Client: Which surface of the target, Meteorin-like protein from Neognathae, does this 65-residue minibinder cover? These are the sequences I have.

Target: LHHGPSRTPPPLFQGKKAPCRPCSDTEVLLAVCTSDFVIRGSIQNVTNEAEEQESIIHVGVNKLYRQKSKVFQLTGESGNWRGQIKTLLECGVKPGDGDFLFTGRMHFGEARLGCAPRFKDFQRMYKEAKDKGLNPCEIGPD
Starting binder: MNSMRHGDLVVRKDGNRLIVDLKGRRDIYELDPETVRQTIATLDALAKILSPEELVEALRARFGQ

A model of the two together, with the target as the first chain:
Amino acid sequence: LHHGPSRTPPPLFQGKKAPCRPCSDTEVLLAVCTSDFVIRGSIQNVTNEAEEQESIIHVGVNKLYRQKSKVFQLTGESGNWRGQIKTLLECGVKPGDGDFLFTGRMHFGEARLGCAPRFKDFQRMYKEAKDKGLNPCEIGPD
Amino acid sequence: MNSMRHGDLVVRKDGNRLIVDLKGRRDIYELDPETVRQTIATLDALAKILSPEELVEALRARFGQ
Repeated sequence: LHHGPSRTPPPLFQGKKAPCRPCSDTEVLLAVCTSDFVIRGSIQNVTNEAEEQESIIHVGVNKLYRQKSKVFQLTGESGNWRGQIKTLLECGVKPGDGDFLFTGRMHFGEARLGCAPRFKDFQRMYKEAKDKGLNPCEIGPD
Repeated sequence: MNSMRHGDLVVRKDGNRLIVDLKGRRDIYELDPETVRQTIATLDALAKILSPEELVEALRARFGQ
């Protein structure tokens, strides 16, 4: 196995064990089809809440594919779509550049992070699935 | 969709619960009726390219503890 430096941006989750490890391709496809929200977005900031043992990911939304409740809303005078997604503090999520596909479920009015692959990785996974004749769900109204 | 079968894998809806049986092992996930139905439909589609074991692993990773 070659150990050259990576030229791809790191995944959001970099842990070795669930729930802090990156989702597999299959997990991403399942999450896209079963999550309460699915968006393409970027990380604006991450704040940590020690009392709750949570990290709050403040996301800017580039594309809204699904939300079953108002997780993401227009804010500010520029009309920027924003929202907050909670995950485990122990996962050590850090701000990073670039777009992710954020998926997750609502739990007692809070958005809880599921899978969050890099958006380019999701595009590859989705195209590969479609090329094999798989169409597990349409992102969006169709 | 209230149920699907893929080889020895049987997945079915029971109200809010997703019941997953494979080779004598049962996993039960507490969700909501809409999510359960959507999950079963998604698994039925993924079964075209994934084995029963791969589907169970994906469910455990997505909904397990």

Consultant: It covers a mixed patch. One side is a helix whose Thr26, Glu27, Leu29, Leu30, Ala31, Cys33 and Thr34 face the binder. Beside it lies a loop, Gly133 to Cys137, and at the edge are Ser35, Asp36, Lys68 and Arg105. The binder brings two helices. In the first, its Gln38 and Thr42 meet target Cys33, while its Ala45 and Ile49 meet target Leu134. In the second, its Ala61, Arg62 and Phe63 run from target Glu27 towards Arg105. All of this, structures and outcomes alike, comes from computation; no experiment has yet tested any of it.

Client: Start with the first helix. What does A45Q do, facing the target's loop?

Consultant: Predicted binding is stronger, so A45Q joins the baseline. Ala45 rests against target Leu134 and Pro136. Gln45 lies against target Asn135 and Pro136 and adds a hydrogen bond to the backbone of Asn135. The likely reason is that a longer, polar side chain can reach a loop backbone that alanine's methyl group cannot engage.

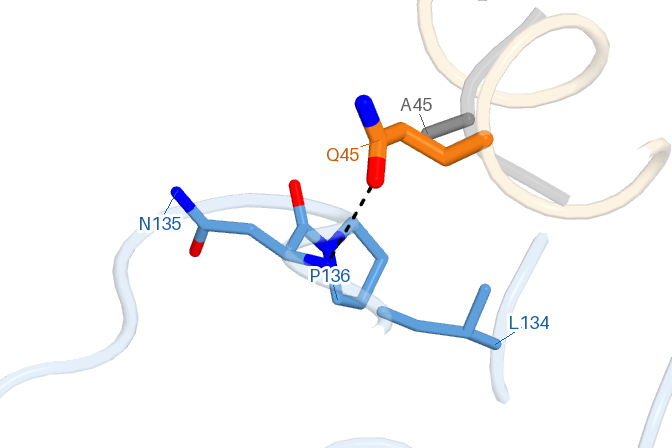
A45Q beside target Leu134, Asn135 and Pro136, with the old side chain in gray, the new one in orange and the target's residues in blue. In every panel, a dashed line is a polar contact in that particular model; the text goes by what most predictions agree on, which may be fewer bonds.

Client: Now the second helix. Its residue 58 is a small alanine; what about A58L?

Consultant: The modelled interface improves by a large margin, and A58L is carried forward. Ala58 only grazes target Thr26, Glu27 and Leu30, whereas Leu58 sits firmly against all three. The gain probably comes from size: leucine offers more greasy surface to Leu30 and to the carbon portions of its neighbors.

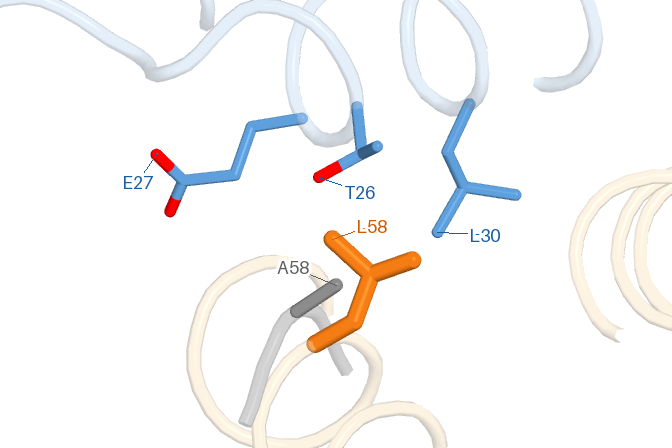
A58L next to target Thr26, Glu27 and Leu30.

Client: Would an aromatic ring do more there? Consider L58Y.

Consultant: This candidate is predicted to destabilize the complex badly, so the baseline keeps Leu58. The leucine's contacts with target Thr26, Glu27 and Leu30 have no dependable replacement, because the model cannot settle on a placement for the tyrosine version. Tyrosine is bulkier than leucine, and the site may lack room for it, though without a trustworthy pose that remains a guess.

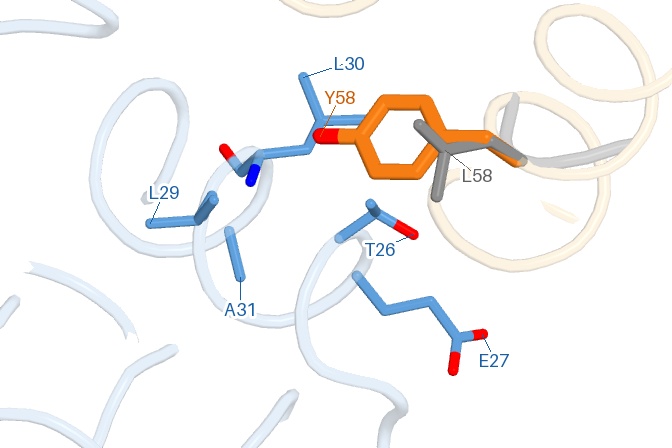
L58Y, laid onto the earlier design's pose, near target Thr26, Glu27, Leu29, Leu30 and Ala31.

Client: Consider the loop before the first helix. What happens with L31M?

Consultant: Predicted binding is essentially unchanged, and the baseline stays put. Both Leu31 and Met31 make only slight contact with target Arg105. Nearby, binder Asp32 loses its salt bridge with Arg105 and binder Thr35 its hydrogen bond to the same residue, while binder Gln38 settles against target Cys33. Leucine and methionine are both hydrophobic and similar in size, so a small effect is unsurprising.

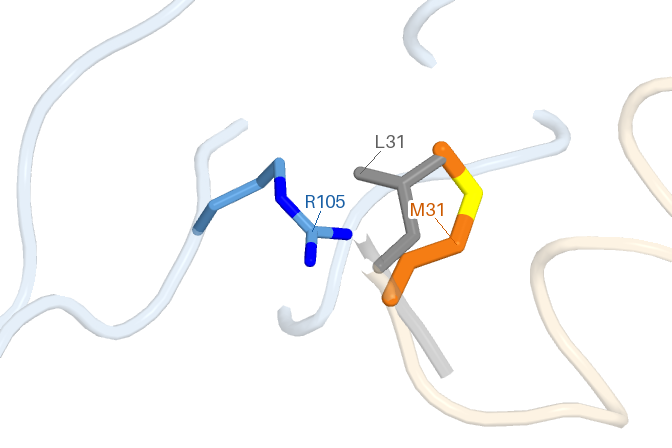
L31M and target Arg105.

Client: Back to residue 45, now a glutamine. How does Q45M compare?

Consultant: The two are level, so Gln45 remains in the baseline. Met45 gives up the hydrogen bond to the backbone of target Asn135 but lies against Leu134, Asn135 and Pro136. Broader hydrophobic contact may make up for the lost polar one. Both side chains are long, which suggests that reach matters here at least as much as polarity.

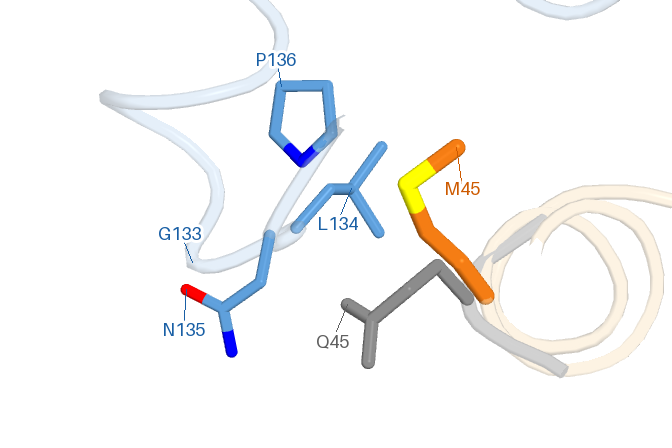
Q45M alongside target Gly133, Leu134, Asn135 and Pro136.

Client: And a slightly smaller aliphatic residue on the second helix, L58V?

Consultant: The modelled interface holds steady, with no reason to replace Leu58. Val58 keeps its packing against target Glu27 and Leu30 but loses that against Thr26. Valine is still branched and hydrophobic, which probably preserves most of what leucine supplies.

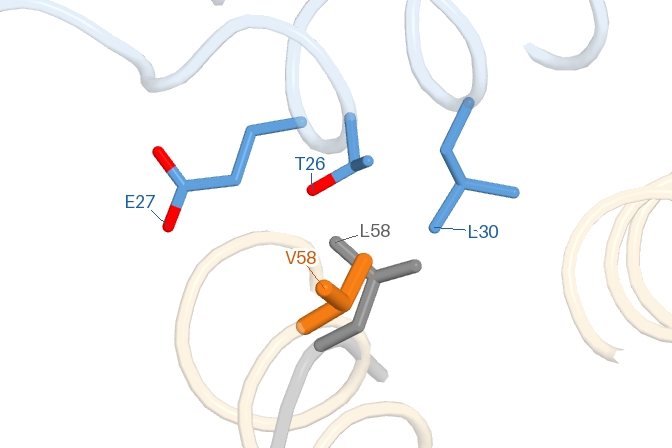
L58V with target Thr26, Glu27 and Leu30.

Client: The binder's Asp32 carries a negative charge near the edge. What if it goes, as in D32A?

Consultant: Little changes in predicted binding, and the baseline retains Asp32. That aspartate forms a salt bridge with target Arg105 but also sits near target Asp36, which carries the same charge. Ala32 has no lasting contact with the target, and binder Thr35 loses its hydrogen bond to Arg105 as well. Losing an attraction and a repulsion together may roughly cancel out.

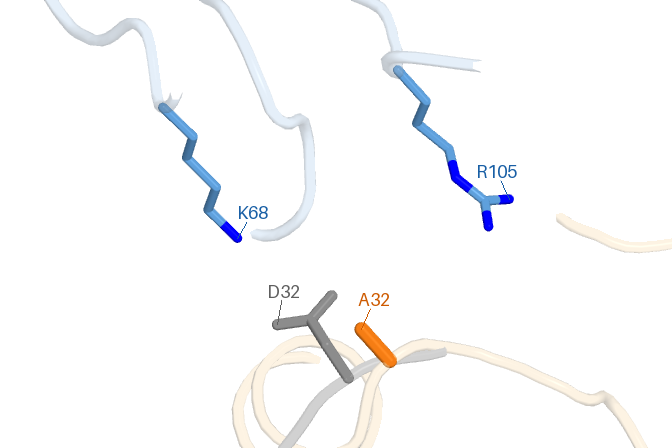
D32A near target Lys68 and Arg105.

Client: Target Glu27 is negative, so let me ask about a positive charge opposite it: L58K.

Consultant: Predicted binding is far weaker, and Leu58 stays. Lys58 does form the salt bridge with target Glu27 and packs against it, but the leucine's contacts with Thr26 and Leu30 disappear. One new charge pair apparently does not repay the lost hydrophobic contact.

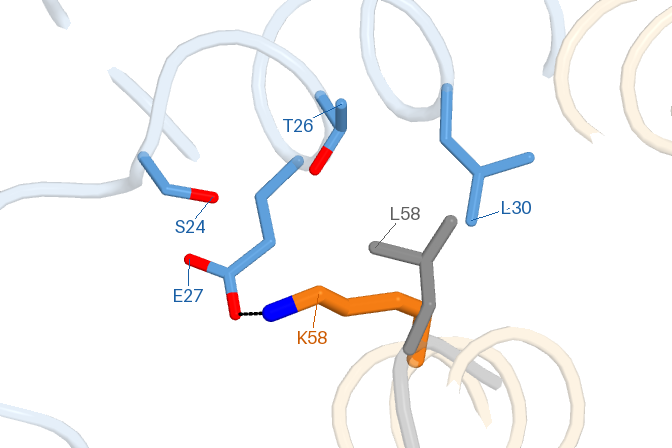
L58K facing target Ser24, Thr26, Glu27 and Leu30.

Client: At the start of the first helix, what does reversing a charge do, with E34R?

Consultant: It makes no real difference to predicted binding, and Glu34 is kept. Glu34 touches target Lys68 only lightly, while Arg34 puts a second positive charge near that lysine. The repulsion this implies seems too weak to register, perhaps because the contact is so slight to begin with.

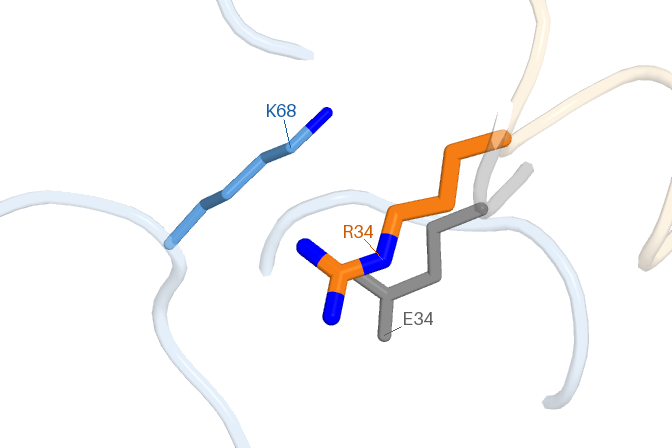
E34R and target Lys68.

Client: Leu46 is in the middle of the first helix. How does L46S fare?

Consultant: It is predicted to destabilize the complex severely, so Leu46 stays in the baseline. Yet Leu46 makes only light contact with target Thr26, Leu29 and Leu134, and Ser46 still brushes Thr26. Elsewhere, binder Gln45 gains packing on target Leu134, while binder Asp32 loses its salt bridge with Arg105 and binder Thr42 its packing on Cys33. These changes hardly account for so large a drop. Leucine may instead be needed for the binder's own hydrophobic packing, which the target contacts cannot show.

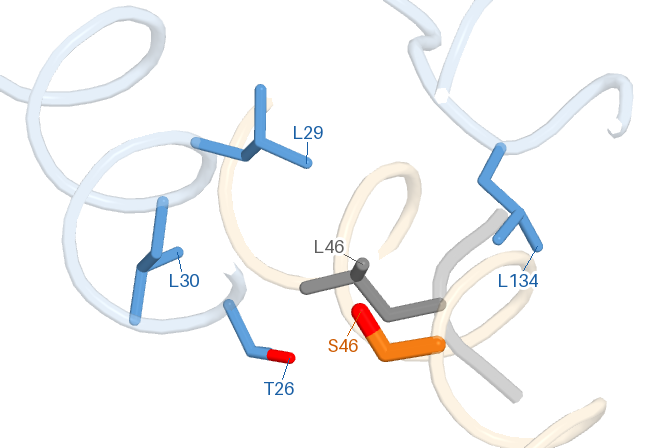
L46S near target Thr26, Leu29, Leu30 and Leu134.

Client: Arg62 on the second helix faces the middle of the patch. What about R62Y?

Consultant: The prediction is a draw, and Arg62 remains. The arginine packs on target Leu30 and Ala31 and hydrogen-bonds to Thr34 and Ser35, though it also sits near the like-charged Arg105. Tyr62 keeps the packing and the bond to Ser35 but loses those to Thr34. Removing the charge clash may be offset by the lost hydrogen bonding.

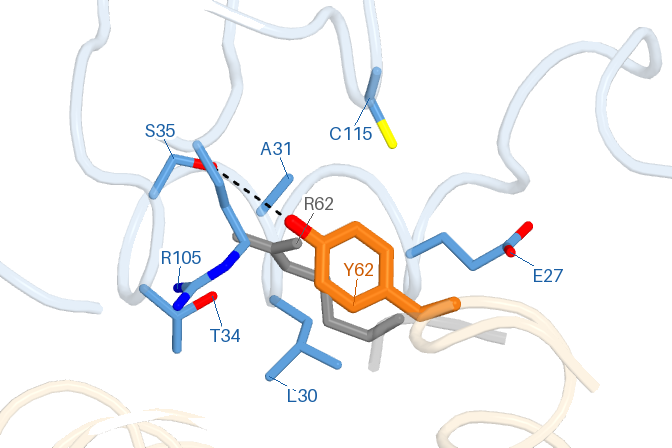
R62Y among target Glu27, Leu30, Ala31, Thr34, Ser35, Arg105 and Cys115.

Client: Return to residue 46 with a different polar side chain, L46N.

Consultant: The modelled interface deteriorates sharply, and the baseline again keeps Leu46. Here the model offers no reliable placement at all, so there are no new contacts to interpret. Like serine, asparagine swaps a hydrophobic side chain for a polar one, which fits the idea that this position needs grease.

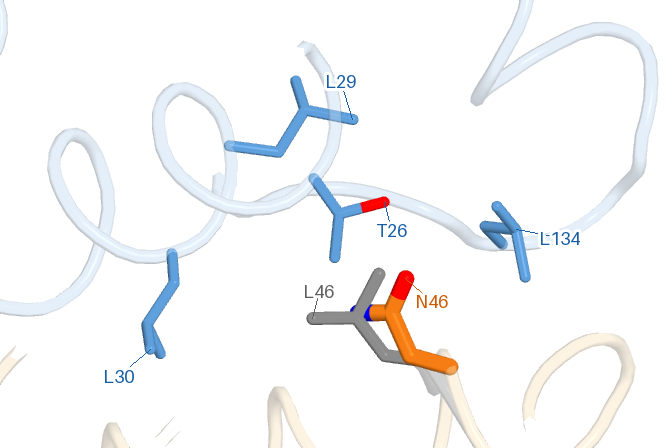
L46N by target Thr26, Leu29, Leu30 and Leu134.

Client: Next to residue 58 sits Leu59. What does L59M do?

Consultant: Predicted binding stays where it was, and Leu59 is retained. It has only a light touch on target Leu30, and Met59 has no steady contact with the target. With so little at stake on the target side, a swap between two hydrophobic residues would be expected to matter little.

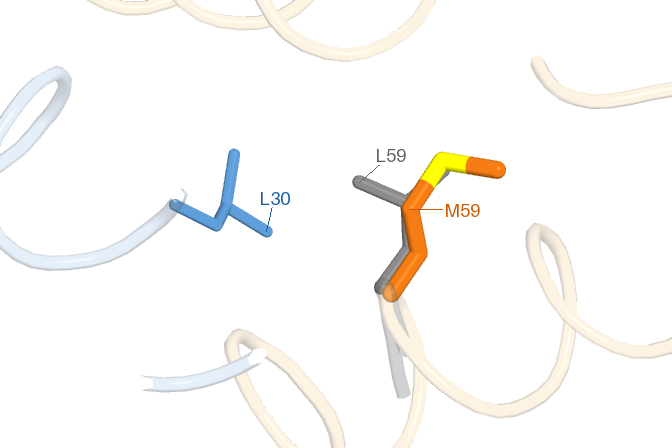
L59M and target Leu30.

Client: One more positive charge at residue 58, this time arginine: L58R?

Consultant: Predicted binding is weaker, and Leu58 holds its place. Arg58 hydrogen-bonds to target Thr26 and packs on Glu27, but the contact with Leu30 is gone. Other binder residues shift too: Leu46 packs on Thr26, Phe63 packs on Arg105, and Glu57 comes close to the like-charged Glu27. The new polar contacts probably fail to replace the leucine's hydrophobic ones.

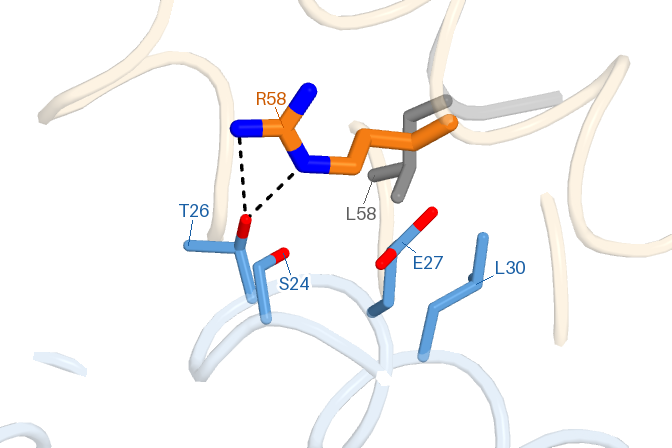
L58R near target Ser24, Thr26, Glu27 and Leu30.

Client: What if a proline goes into the first helix, as Q38P?

Consultant: The complex is predicted to be strongly destabilized, so Gln38 remains. Gln38 itself only skims target Cys33, Thr34 and Cys137, and the proline version has no pose worth trusting. Proline disrupts helices, so the damage likely falls on the binder's shape more than on any single contact.

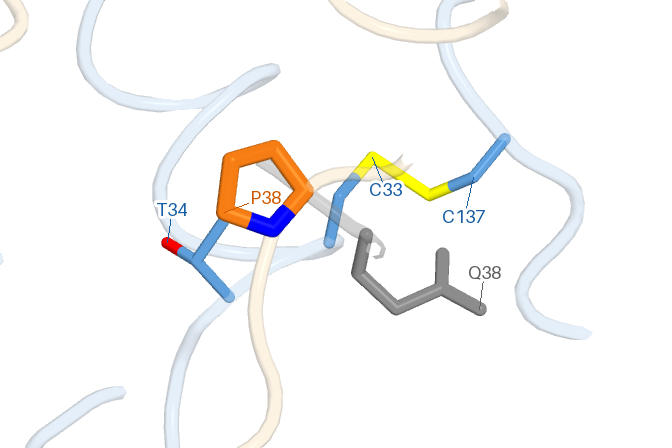
Q38P beside target Cys33, Thr34 and Cys137.

Client: And removing the side chain at residue 58 altogether, L58G?

Consultant: Predicted binding drops steeply, leaving Leu58 in the baseline. Gly58 retains only a faint contact with target Leu30, and the packing on Thr26 and Glu27 is lost. Glycine has no side chain to fill the space and also tends to loosen helices; either could contribute.

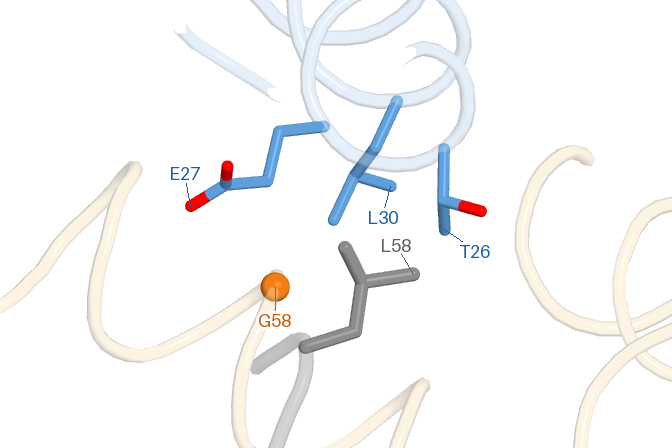
L58G with target Thr26, Glu27 and Leu30.

Client: Try residue 62 again, with a neutral polar side chain: R62Q.

Consultant: Predicted binding is stronger, and R62Q enters the baseline. Gln62 keeps the packing on target Leu30 and Ala31 and the hydrogen bonds to Thr34 and Ser35, without arginine's positive charge near Arg105. That combination is the likeliest reason, since tyrosine also removed the charge but lost Thr34. Elsewhere, binder Thr42 gains packing on Pro136 and a hydrogen bond to its backbone, and Phe63 packs on Arg105. Against that, Asp32 and Thr35 lose their bonds to Arg105, and Lys48 loses one to the backbone of Gly133.

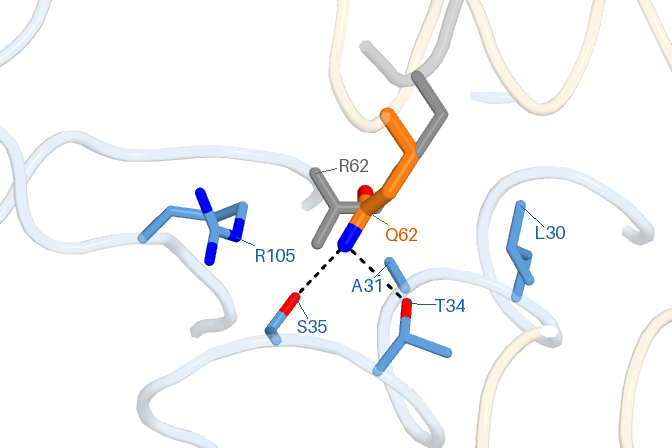
R62Q with target Leu30, Ala31, Thr34, Ser35 and Arg105.

Client: And L59V, on the same helix?

Consultant: There is no meaningful shift in predicted binding, so Leu59 stays. Val59 touches target Leu30 as lightly as leucine does, though binder Leu43 now packs on Leu30. The two side chains are both aliphatic, and the contact is minor either way.

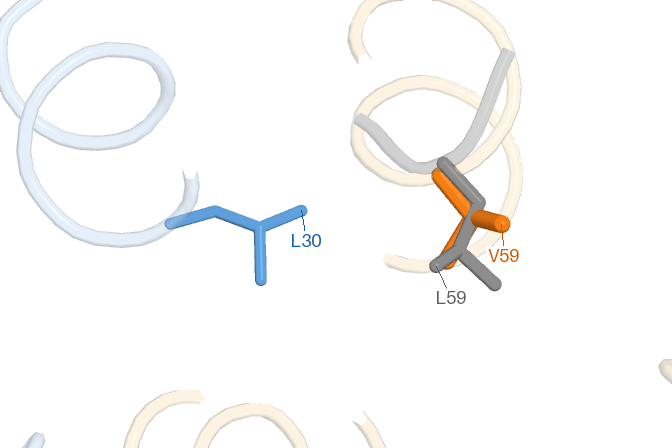
L59V and target Leu30.

Client: Which design is best overall, then?

Consultant: The one carrying A45Q/A58L/R62Q, whose predicted binding is far stronger than the starting design's.

Final binder: MNSMRHGDLVVRKDGNRLIVDLKGRRDIYELDPETVRQTIATLDQLAKILSPEELVELLRAQFGQ

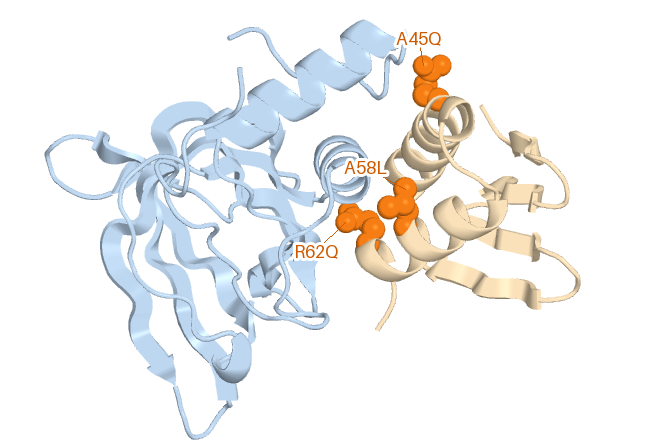
The whole final complex, with the target in pale blue, the binder in pale orange, and the side chains that differ from the start as orange spheres.

Client: What does this target want from a binder?

Consultant: The predictions favor a medium-sized aliphatic side chain at binder residue 58, against target Thr26, Glu27 and Leu30. Leucine and valine come out level there, while alanine, glycine, tyrosine, lysine and arginine all fall short, so a charge aimed at Glu27 is a poor trade. At residue 45, facing the Leu134 to Pro136 loop, they favor a long side chain: glutamine and methionine are equals, and alanine trails. At residue 62, a neutral polar side chain that bonds to Thr34 and Ser35 looks best, because it spares Arg105 another positive charge.

Residue 46 should stay leucine rather than turn polar, even though its target contacts are slight, and proline should be kept out of the first helix at residue 38. The mutations tried at residues 31, 32, 34 and 59 barely matter, so effort is better spent elsewhere. Binder Thr42, Ile49, Leu50 and Phe63 also touch the target in the final model, but no mutation tests them, so their importance remains open.